# Substitutions in a nanobody against 7-alpha-hydroxysteroid dehydrogenase

The target is 7-alpha-hydroxysteroid dehydrogenase from Enterobacteriaceae.

Target sequence: MFNSDNLRLDGKCAIITGAGAGIGKEIAITFATAGASVVVSDINADAANHVVDEIQQLGGQAFACRCDITSEQETLCTGRLCRQ

Starting nanobody, numbered sequentially along the chain: EVQLVESGGGLVKPGGSLRLSCAASGFTSSPIVEFWFRQAPGKEREFVSAISEDGSTNYADSVKGRFTISRDNAKNSLYLQMNSLRAEDTAVYYCVTILDSGGILTAYWGQGTLVTVSS

A model of the two together, with the target as the first chain:
């Protein structure tokens, strides 16, 4: 189990691709518990929304974005979410 | 373009040792934190170890005292020394690297390397 005592990400924003499932989801949750705001980016919008819900239930801050990483326009959108 | 390639996996007997490597290329800055994760067959993925930019390390309770994470910044490589291996350490191991650009963190990870601990 990851212990965030010696890793704080307060004030940071993380853009995690493939974050709707698998290792991406675990990284997103870990970063949210370390204090980061997390953009959960996945081509599967439902999966991304579910991860956001899990993070919010833990008291974290997250946003979902359906993102095809081969699309420059969608990649730029995730950066805009971090700057909110 | 950031790329991570894990290597060093294989078949080893219980009590044995392996050293995993994660070779990185395309970094535009130093990683703020790097991880090893693993996923055993039929199980959820789990955290194994982390090393932060300042050299601080973190380990899952199940691997403390047996595994050591390290980094060679000159070679852009991350390592996991695994000693006293047990059957429950059998898994695909993934390295994960986090870069910080202007307060925005981006995660990258590789394809994984298989470690099998079996008689």
């Amino acid at each position: 189990m990851f212990n965030s005592d010696n890793l704080r990400l307060d004030g940071k924003c993380a853009i995690i691709t493939g974050a709707g499932a698998g290792i991406g989801k675990e990284i997103a949750i870990t970063f949210a518990t370390a204090g980061a705001s997390v953009v959960v980016s996945d081509i599967n919008a439902d999966a991304a929304n579910h991860v956001v819900d899990e993070i919010q239930q833990l008291g974290g801050q997250a946003f979902a974005c359906r993102c095809d990483i081969t699309s420059e326009q969608e990649t730029l959108c995730t950066g805009r979410l971090c700057r909110q | 373009e950031v790329q991570l390639v894990e290597s060093g996996g294989g078949l080893v007997k219980p009590g044995g040792s392996l050293r995993l490597s994660c070779a990185a290329s395309g970094f535009t800055s130093s990683p703020i934190v790097e991880f090893w994760f693993r996923q055993a067959p039929g199980k959820e993925r789990e955290f194994v170890s982390a090393i932060s930019e300042d050299g601080s390390t973190n380990y899952a309770d199940s691997v403390k005292g047996r595994f050591t994470i390290s980094r060679d910044n000159a070679k852009n490589s991350l390592y996991l020394q695994m000693n006293s291996l047990r059957a429950e350490d059998t898994a695909v191991y993934y390295c994960v690297t986090i870069l910080d650009s202007g307060g925005i963190l981006t995660a990258y990870w590789g394809q994984g390397t298989l470690v099998t601990v079996s008689s």

All structures and outcomes here are computed rather than measured, with each substitution judged from a predicted interface.

## Candidate 1: G103K and L105Y

In the binder's CDR3, Gly103 and Leu105 form backbone hydrogen bonds with target Cys13. Leu105 also bonds to target Ile15 and nestles among Leu9, Lys12, Cys13, Ala14 and Phe31.

Predicted affinity is far lower, and the starting nanobody remains the working design. No reliable pose emerges. Tyrosine may overfill the leucine's site, or lysine may disturb the backbone pairing.

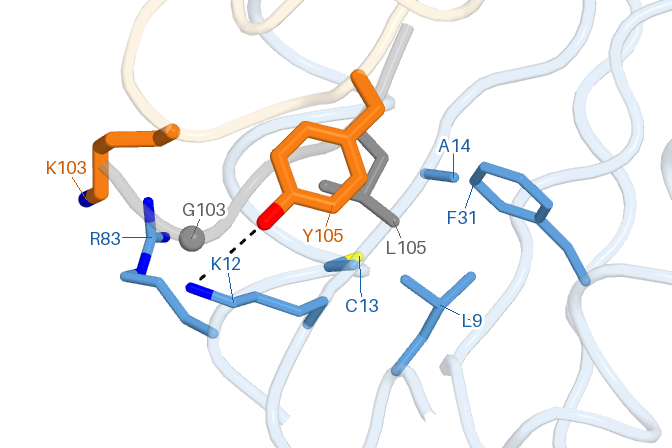
G103K and L105Y, with old side chains in gray, new ones in orange, and target residues including Lys12, Cys13 and Phe31 in blue. In every panel, a dashed line is a polar contact in that particular model; a bond that most other predictions lack is treated as absent in the text.

## Candidate 2: V33I and F35I

In CDR1, Val33 touches target Leu7, while Phe35 lies against target Phe2 and Phe31.

The pair is predicted to be neutral and is not adopted. Ile33 still meets Leu7, but Ile35 only grazes Phe31, suggesting that the ring's contacts are dispensable in this setting.

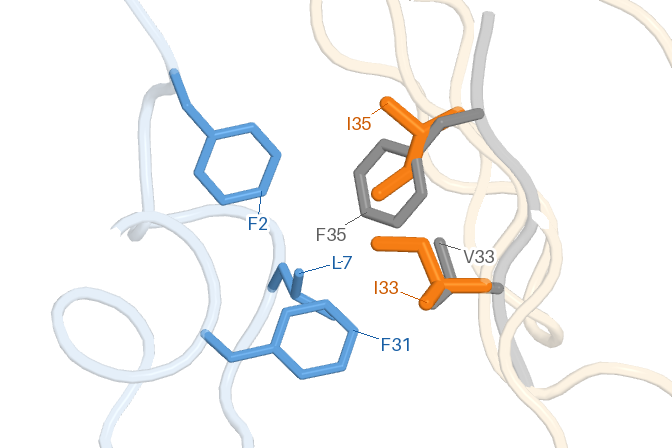
V33I and F35I beside target Phe2, Leu7 and Phe31.

## Candidate 3: S56Y and D100Q

Ser56 in CDR2 has no consistent partner, whereas Asp100 in CDR3 forms a salt bridge with target Lys12.

This candidate scores below the working design and cannot be placed with confidence. Losing the charge opposite the lysine is a plausible cause, although the tyrosine could also contribute.

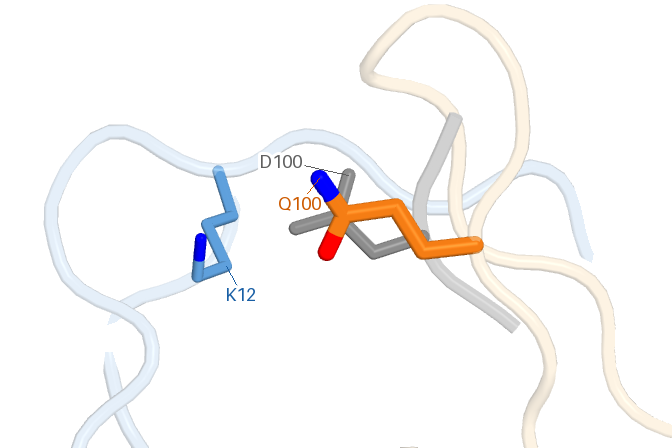
D100Q opposite target Lys12.

## Candidate 4: L105D and A107I

Binder Leu105 sits between the target's Lys12 to Ile15 strand segment and helical Phe31. Nearby in CDR3, Ala107 touches target Ile27.

The substitutions are predicted to diminish binding sharply, and the pose becomes uncertain. Aspartate is the likelier culprit, because burying a charge among nonpolar side chains is costly, but its effect is not isolated.

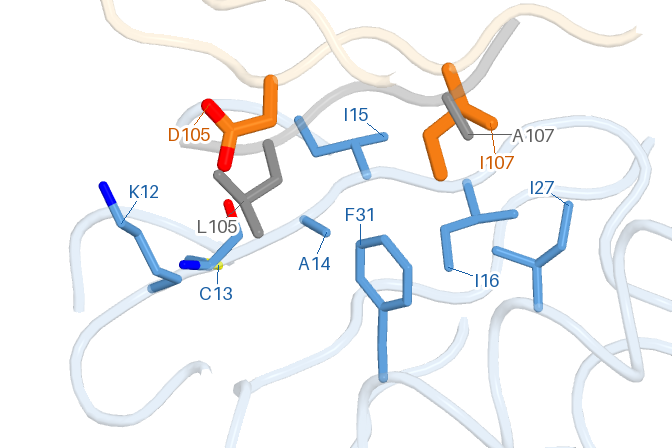
L105D and A107I with target Lys12 through Ile16, Ile27 and Phe31.

## Candidate 5: S52Y and N58R

In CDR2, Ser52 lightly brushes target Asn6 and Leu7, and Asn58 hydrogen bonds to the backbone of target Asn3.

Predicted affinity is lower. There is no dependable structure to inspect, but these larger side chains may be hard to fit together beside the target's N-terminal segment.

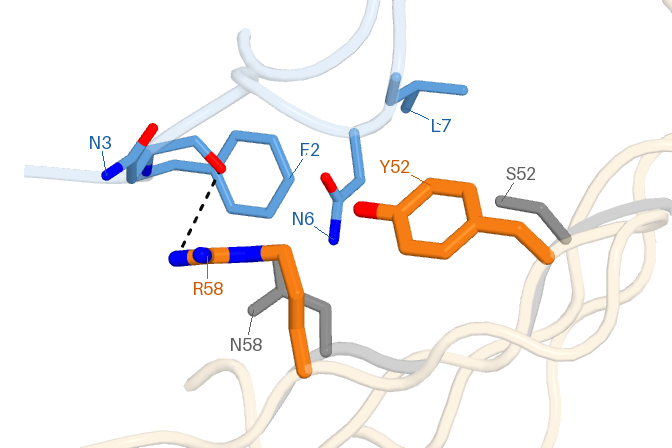
S52Y and N58R near target Phe2, Asn3, Asn6 and Leu7.

## Candidate 6: N58S and I104W

Binder Asn58 bonds to the target backbone at Asn3, while Ile104 in CDR3 rests against target Ile15 and Cys82.

The combination is predicted to be deleterious, and its contacts are unresolved. Serine may be too short to keep the hydrogen bond, or tryptophan too broad for the isoleucine's place.

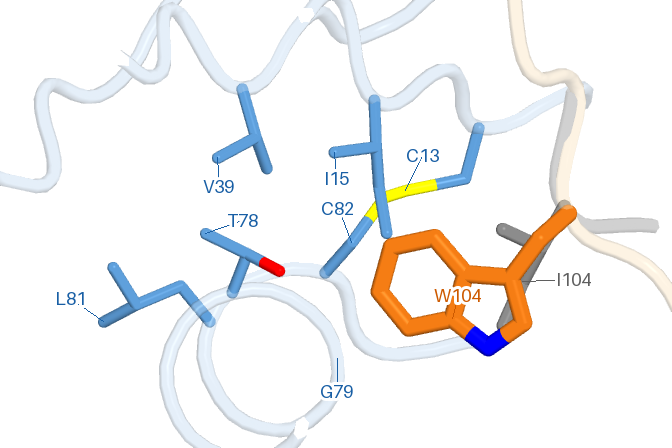
I104W among target residues including Ile15, Val39 and Cys82.

## Candidate 7: D100E and A107D

Binder Asp100 pairs with target Lys12, and binder Ala107 meets target Ile27.

The candidate scores far below the working design, with no trustworthy pose. Since glutamate preserves the charge at 100, suspicion falls mainly on Asp107, which would bring a carboxylate up to a hydrophobic surface.

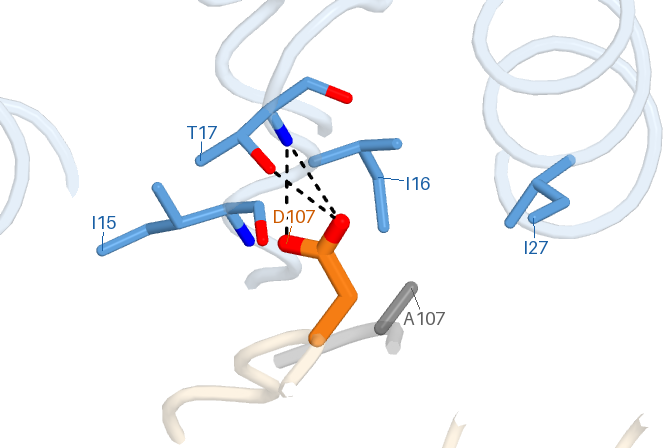
A107D beside target Ile15, Ile16, Thr17 and Ile27.

## Candidate 8: N58H and A107W

Aromatic rings replace binder Asn58, which bonds to target Asn3, and binder Ala107, which contacts target Ile27.

Predicted affinity is essentially unchanged, so the working design stands. His58 lies against target Asn6, and Trp107 spans target Ile16, Ile27 and Phe31. Elsewhere, packing is gained at target Met1 and Lys12, while binder Arg45, Tyr94 and Val96 lose contacts with target Gly22, Ile23 and Ile27, respectively. Position 107 appears to accept bulk, with gains and losses perhaps cancelling.

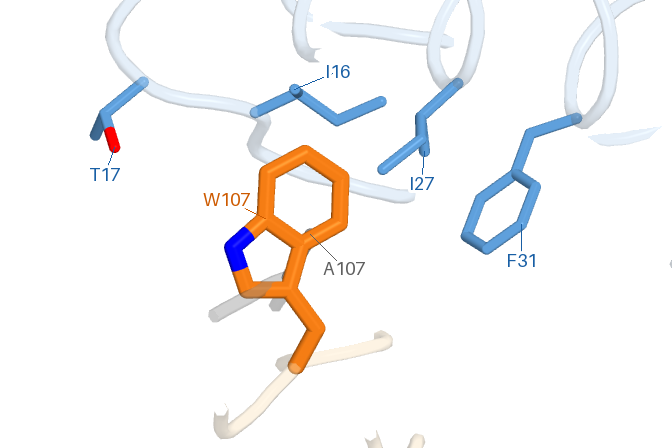
A107W with target Ile16, Thr17, Ile27 and Phe31.

## Candidate 9: I98M and G103W

In CDR3, Ile98 leans on target Phe31, and Gly103 pairs its backbone with target Cys13.

These changes are predicted to diminish binding and leave the binder's placement in doubt. The loop may need glycine's small size or flexibility, though methionine could also fit Phe31 less well.

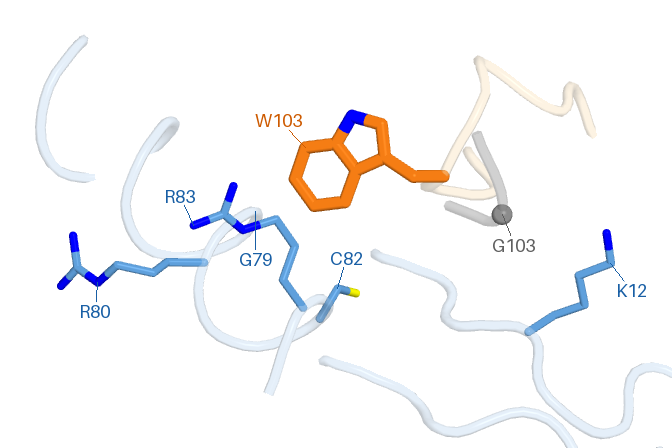
G103W near target Lys12, Arg80, Cys82 and Arg83.

## Candidate 10: S52L and A107Q

Binder Ser52 makes only glancing contact with target Asn6 and Leu7, and binder Ala107 offers a methyl group to target Ile27.

Predicted affinity is much higher, and both substitutions enter the working design. Leu52 packs against Leu7, while Gln107 hydrogen bonds to the backbone and side chain of target Thr17. Binder Phe37 gains target Ile27, and binder Ala50 and Asn58 gain target Phe2, although Val33, Phe35 and Arg45 of the binder give up some packing. The longer side chains probably reach surface that serine and alanine leave unused, but the credit cannot be divided between them.

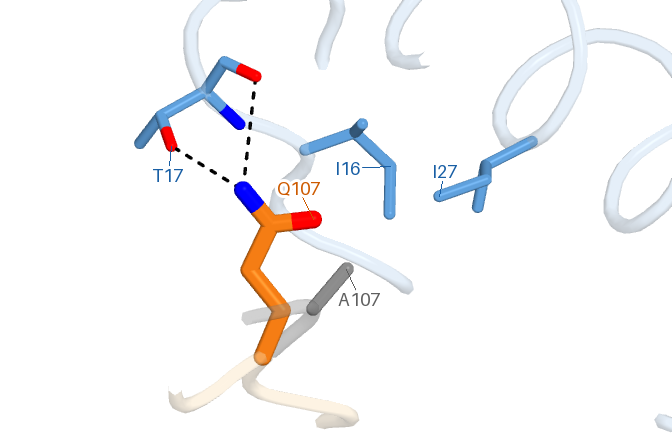
A107Q beside target Ile16, Thr17 and Ile27.

## Candidate 11: A50W and L105I

Ala50 in CDR2 now touches target Phe2, and binder Leu105 still bridges the target strand and Phe31.

The result scores below the new working design. Trp50 keeps the Phe2 contact, but binder Asn58 loses both Phe2 and its bond to target Asn3. Ile105 retains the backbone pairing yet no longer packs against target Cys13 or Phe31. Tryptophan may displace its neighbor, and isoleucine's earlier branch may fill the site less well.

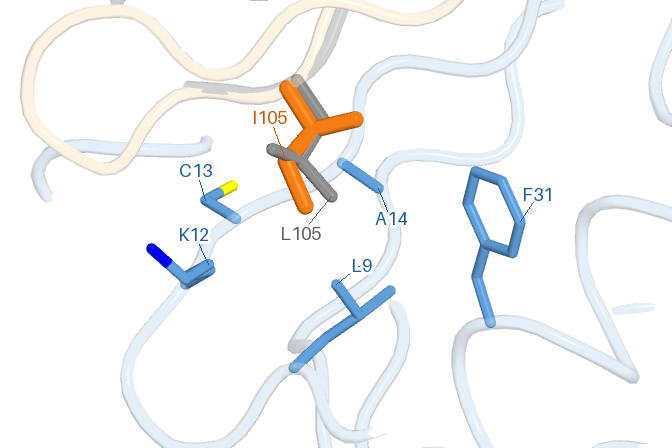
L105I among target Leu9, Lys12, Cys13, Ala14 and Phe31.

## Candidate 12: F35T and Q107S

Binder Phe35 contacts target Phe2, and binder Gln107 hydrogen bonds with target Thr17.

Shortening both is predicted to be strongly deleterious, and no convincing complex results. Serine probably cannot reach as far as glutamine, and threonine may cost additional packing.

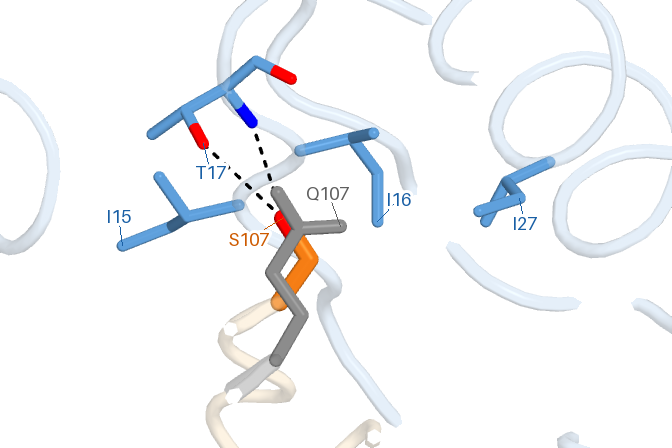
Q107S with target Ile15, Ile16, Thr17 and Ile27.

## Candidate 13: I32M and I104K

Ile32 in CDR1 skims target Leu7 and Leu9, while binder Ile104 sits against target Ile15.

Predicted affinity falls far below that of the working design. The geometry is uncertain, but a charge beside nonpolar Ile15 seems a likelier cause than the mild change at 32.

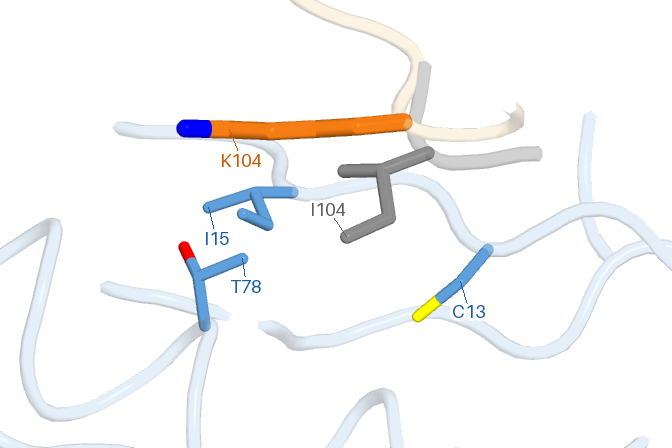
I104K near target Cys13, Ile15 and Thr78.

## Candidate 14: F35Y and G103D

Binder Phe35, next to target Phe2, gains a hydroxyl. Binder Gly103, paired with target Cys13, gains an acidic side chain.

The pair is predicted to diminish binding greatly and yields no reliable pose. Every replacement of Gly103 so far accompanies a loss, which suggests that the loop prefers glycine, though none is tested alone.

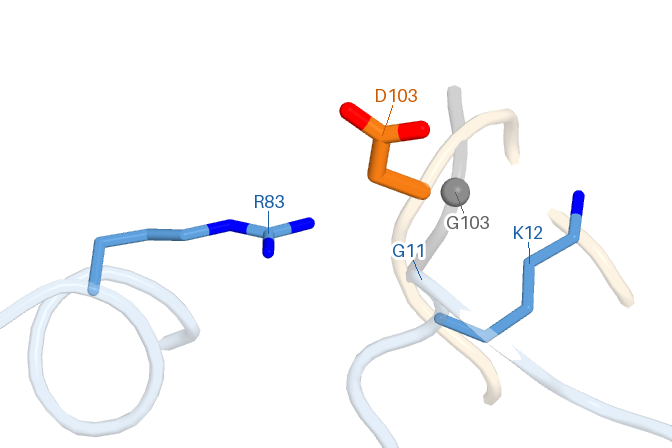
G103D beside target Gly11, Lys12 and Arg83.

## Candidate 15: N58M and Q107A

Binder Asn58 touches target Phe2 and bonds to Asn3. Binder Gln107, the partner of target Thr17, returns to alanine.

This candidate scores far below the working design. Met58 keeps Phe2 but lacks the hydrogen bond, and Ala107 trades Thr17 for target Ile27. Framework contacts shift toward target Gly22 and Ile23, away from Met1 and Ile27. Because Leu52 is still present, the loss suggests that the longer residue at 107 matters, although N58M may share the blame.

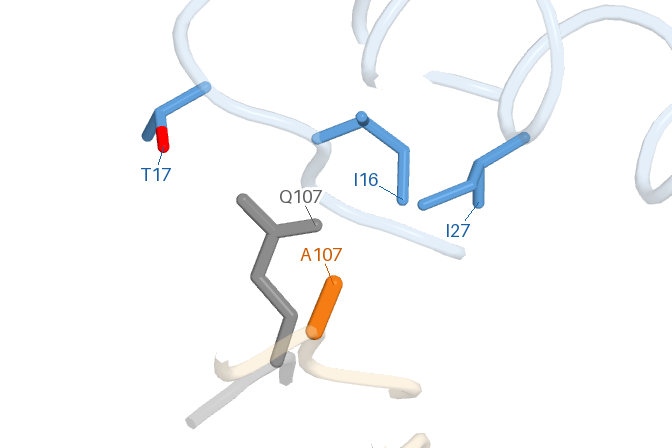
Q107A with target Ile16, Thr17 and Ile27.

## Candidate 16: D54H and Q107M

Asp54 in CDR2 lies just within reach of target Asn6, and binder Gln107 hydrogen bonds to target Thr17.

The substitutions are predicted to boost binding, and both join the working design. His54 remains marginal at Asn6, whereas Met107 exchanges the hydrogen bonds for packing against target Ile16. Binder Phe35 and Phe37 also pick up target Met1. A long, flexible side chain at 107 may thus matter more than its polarity, though a contribution from His54 cannot be excluded.

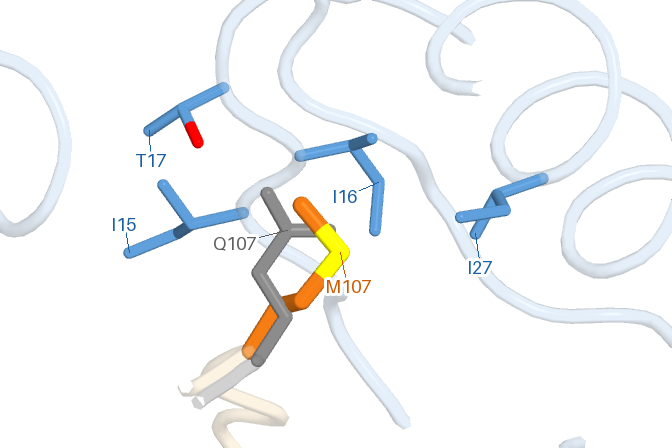
Q107M beside target Ile15, Ile16, Thr17 and Ile27.

## Candidate 17: I32G and S56R

Binder Ile32 grazes target Leu7 and Leu9, and binder Ser56 now brushes target Asn6.

Predicted affinity is lower, and neither change is kept. Arg56 packs against Asn6, while Gly32 has no lasting target contact. These small differences do not readily explain the loss, although glycine might loosen CDR1.

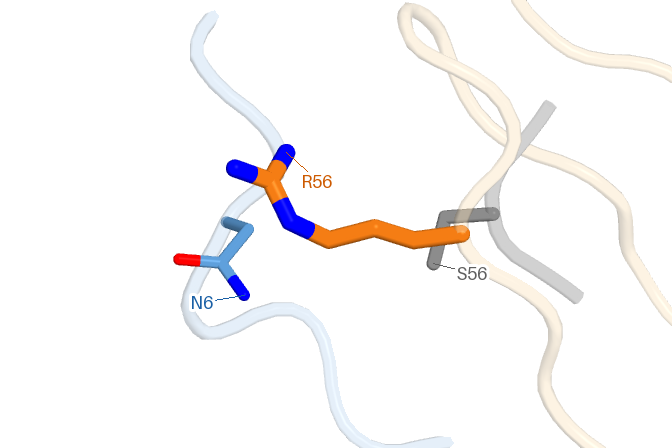
S56R next to target Asn6.

## What the predictions favor

The best design overall is candidate 16, which carries S52L, D54H and A107M relative to the start and has far higher predicted affinity. Its interface is modelled with confidence.

Final sequence: EVQLVESGGGLVKPGGSLRLSCAASGFTSSPIVEFWFRQAPGKEREFVSAILEHGSTNYADSVKGRFTISRDNAKNSLYLQMNSLRAEDTAVYYCVTILDSGGILTMYWGQGTLVTVSS

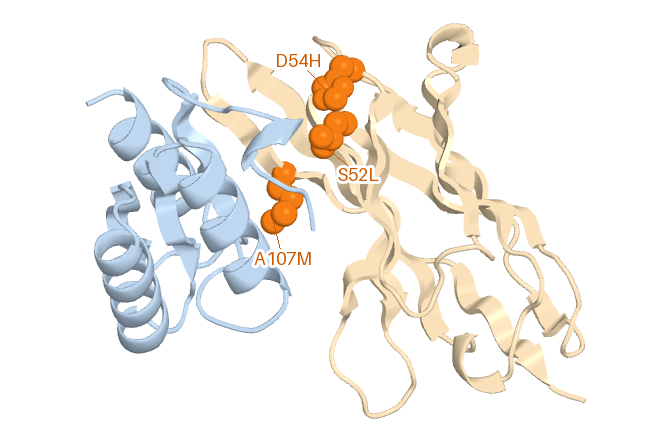
The final complex, with the target in pale blue, the binder in pale orange and side chains that differ from the start as orange spheres.

The predictions favor a CDR3 that pairs with the target strand at Cys13 and Ile15 and covers the adjoining hydrophobic surface. On the binder, this means glycine at 103, isoleucine at 104 against target Ile15, and leucine at 105 reaching target Phe31, which binder Ile98 also touches. An acidic residue at 100 complements target Lys12. At 107, the best candidates carry a long, unbranched side chain, either methionine against target Ile16 or glutamine bonded to target Thr17.

Around the target's N-terminus, the favored binder places Leu52 against Phe2, Asn6 and Leu7 and keeps asparagine at 58. Binder Phe35, Phe37 and Phe47 gather around target Met1, with Phe37 also covering target Ile23 and Ile27.

The predictions argue against charges at binder positions 103, 104, 105 and 107, large aromatics at 50 and 103 to 105, and a return to a short side chain at 107. Because the substitutions come in pairs, each preference for a single position remains an inference.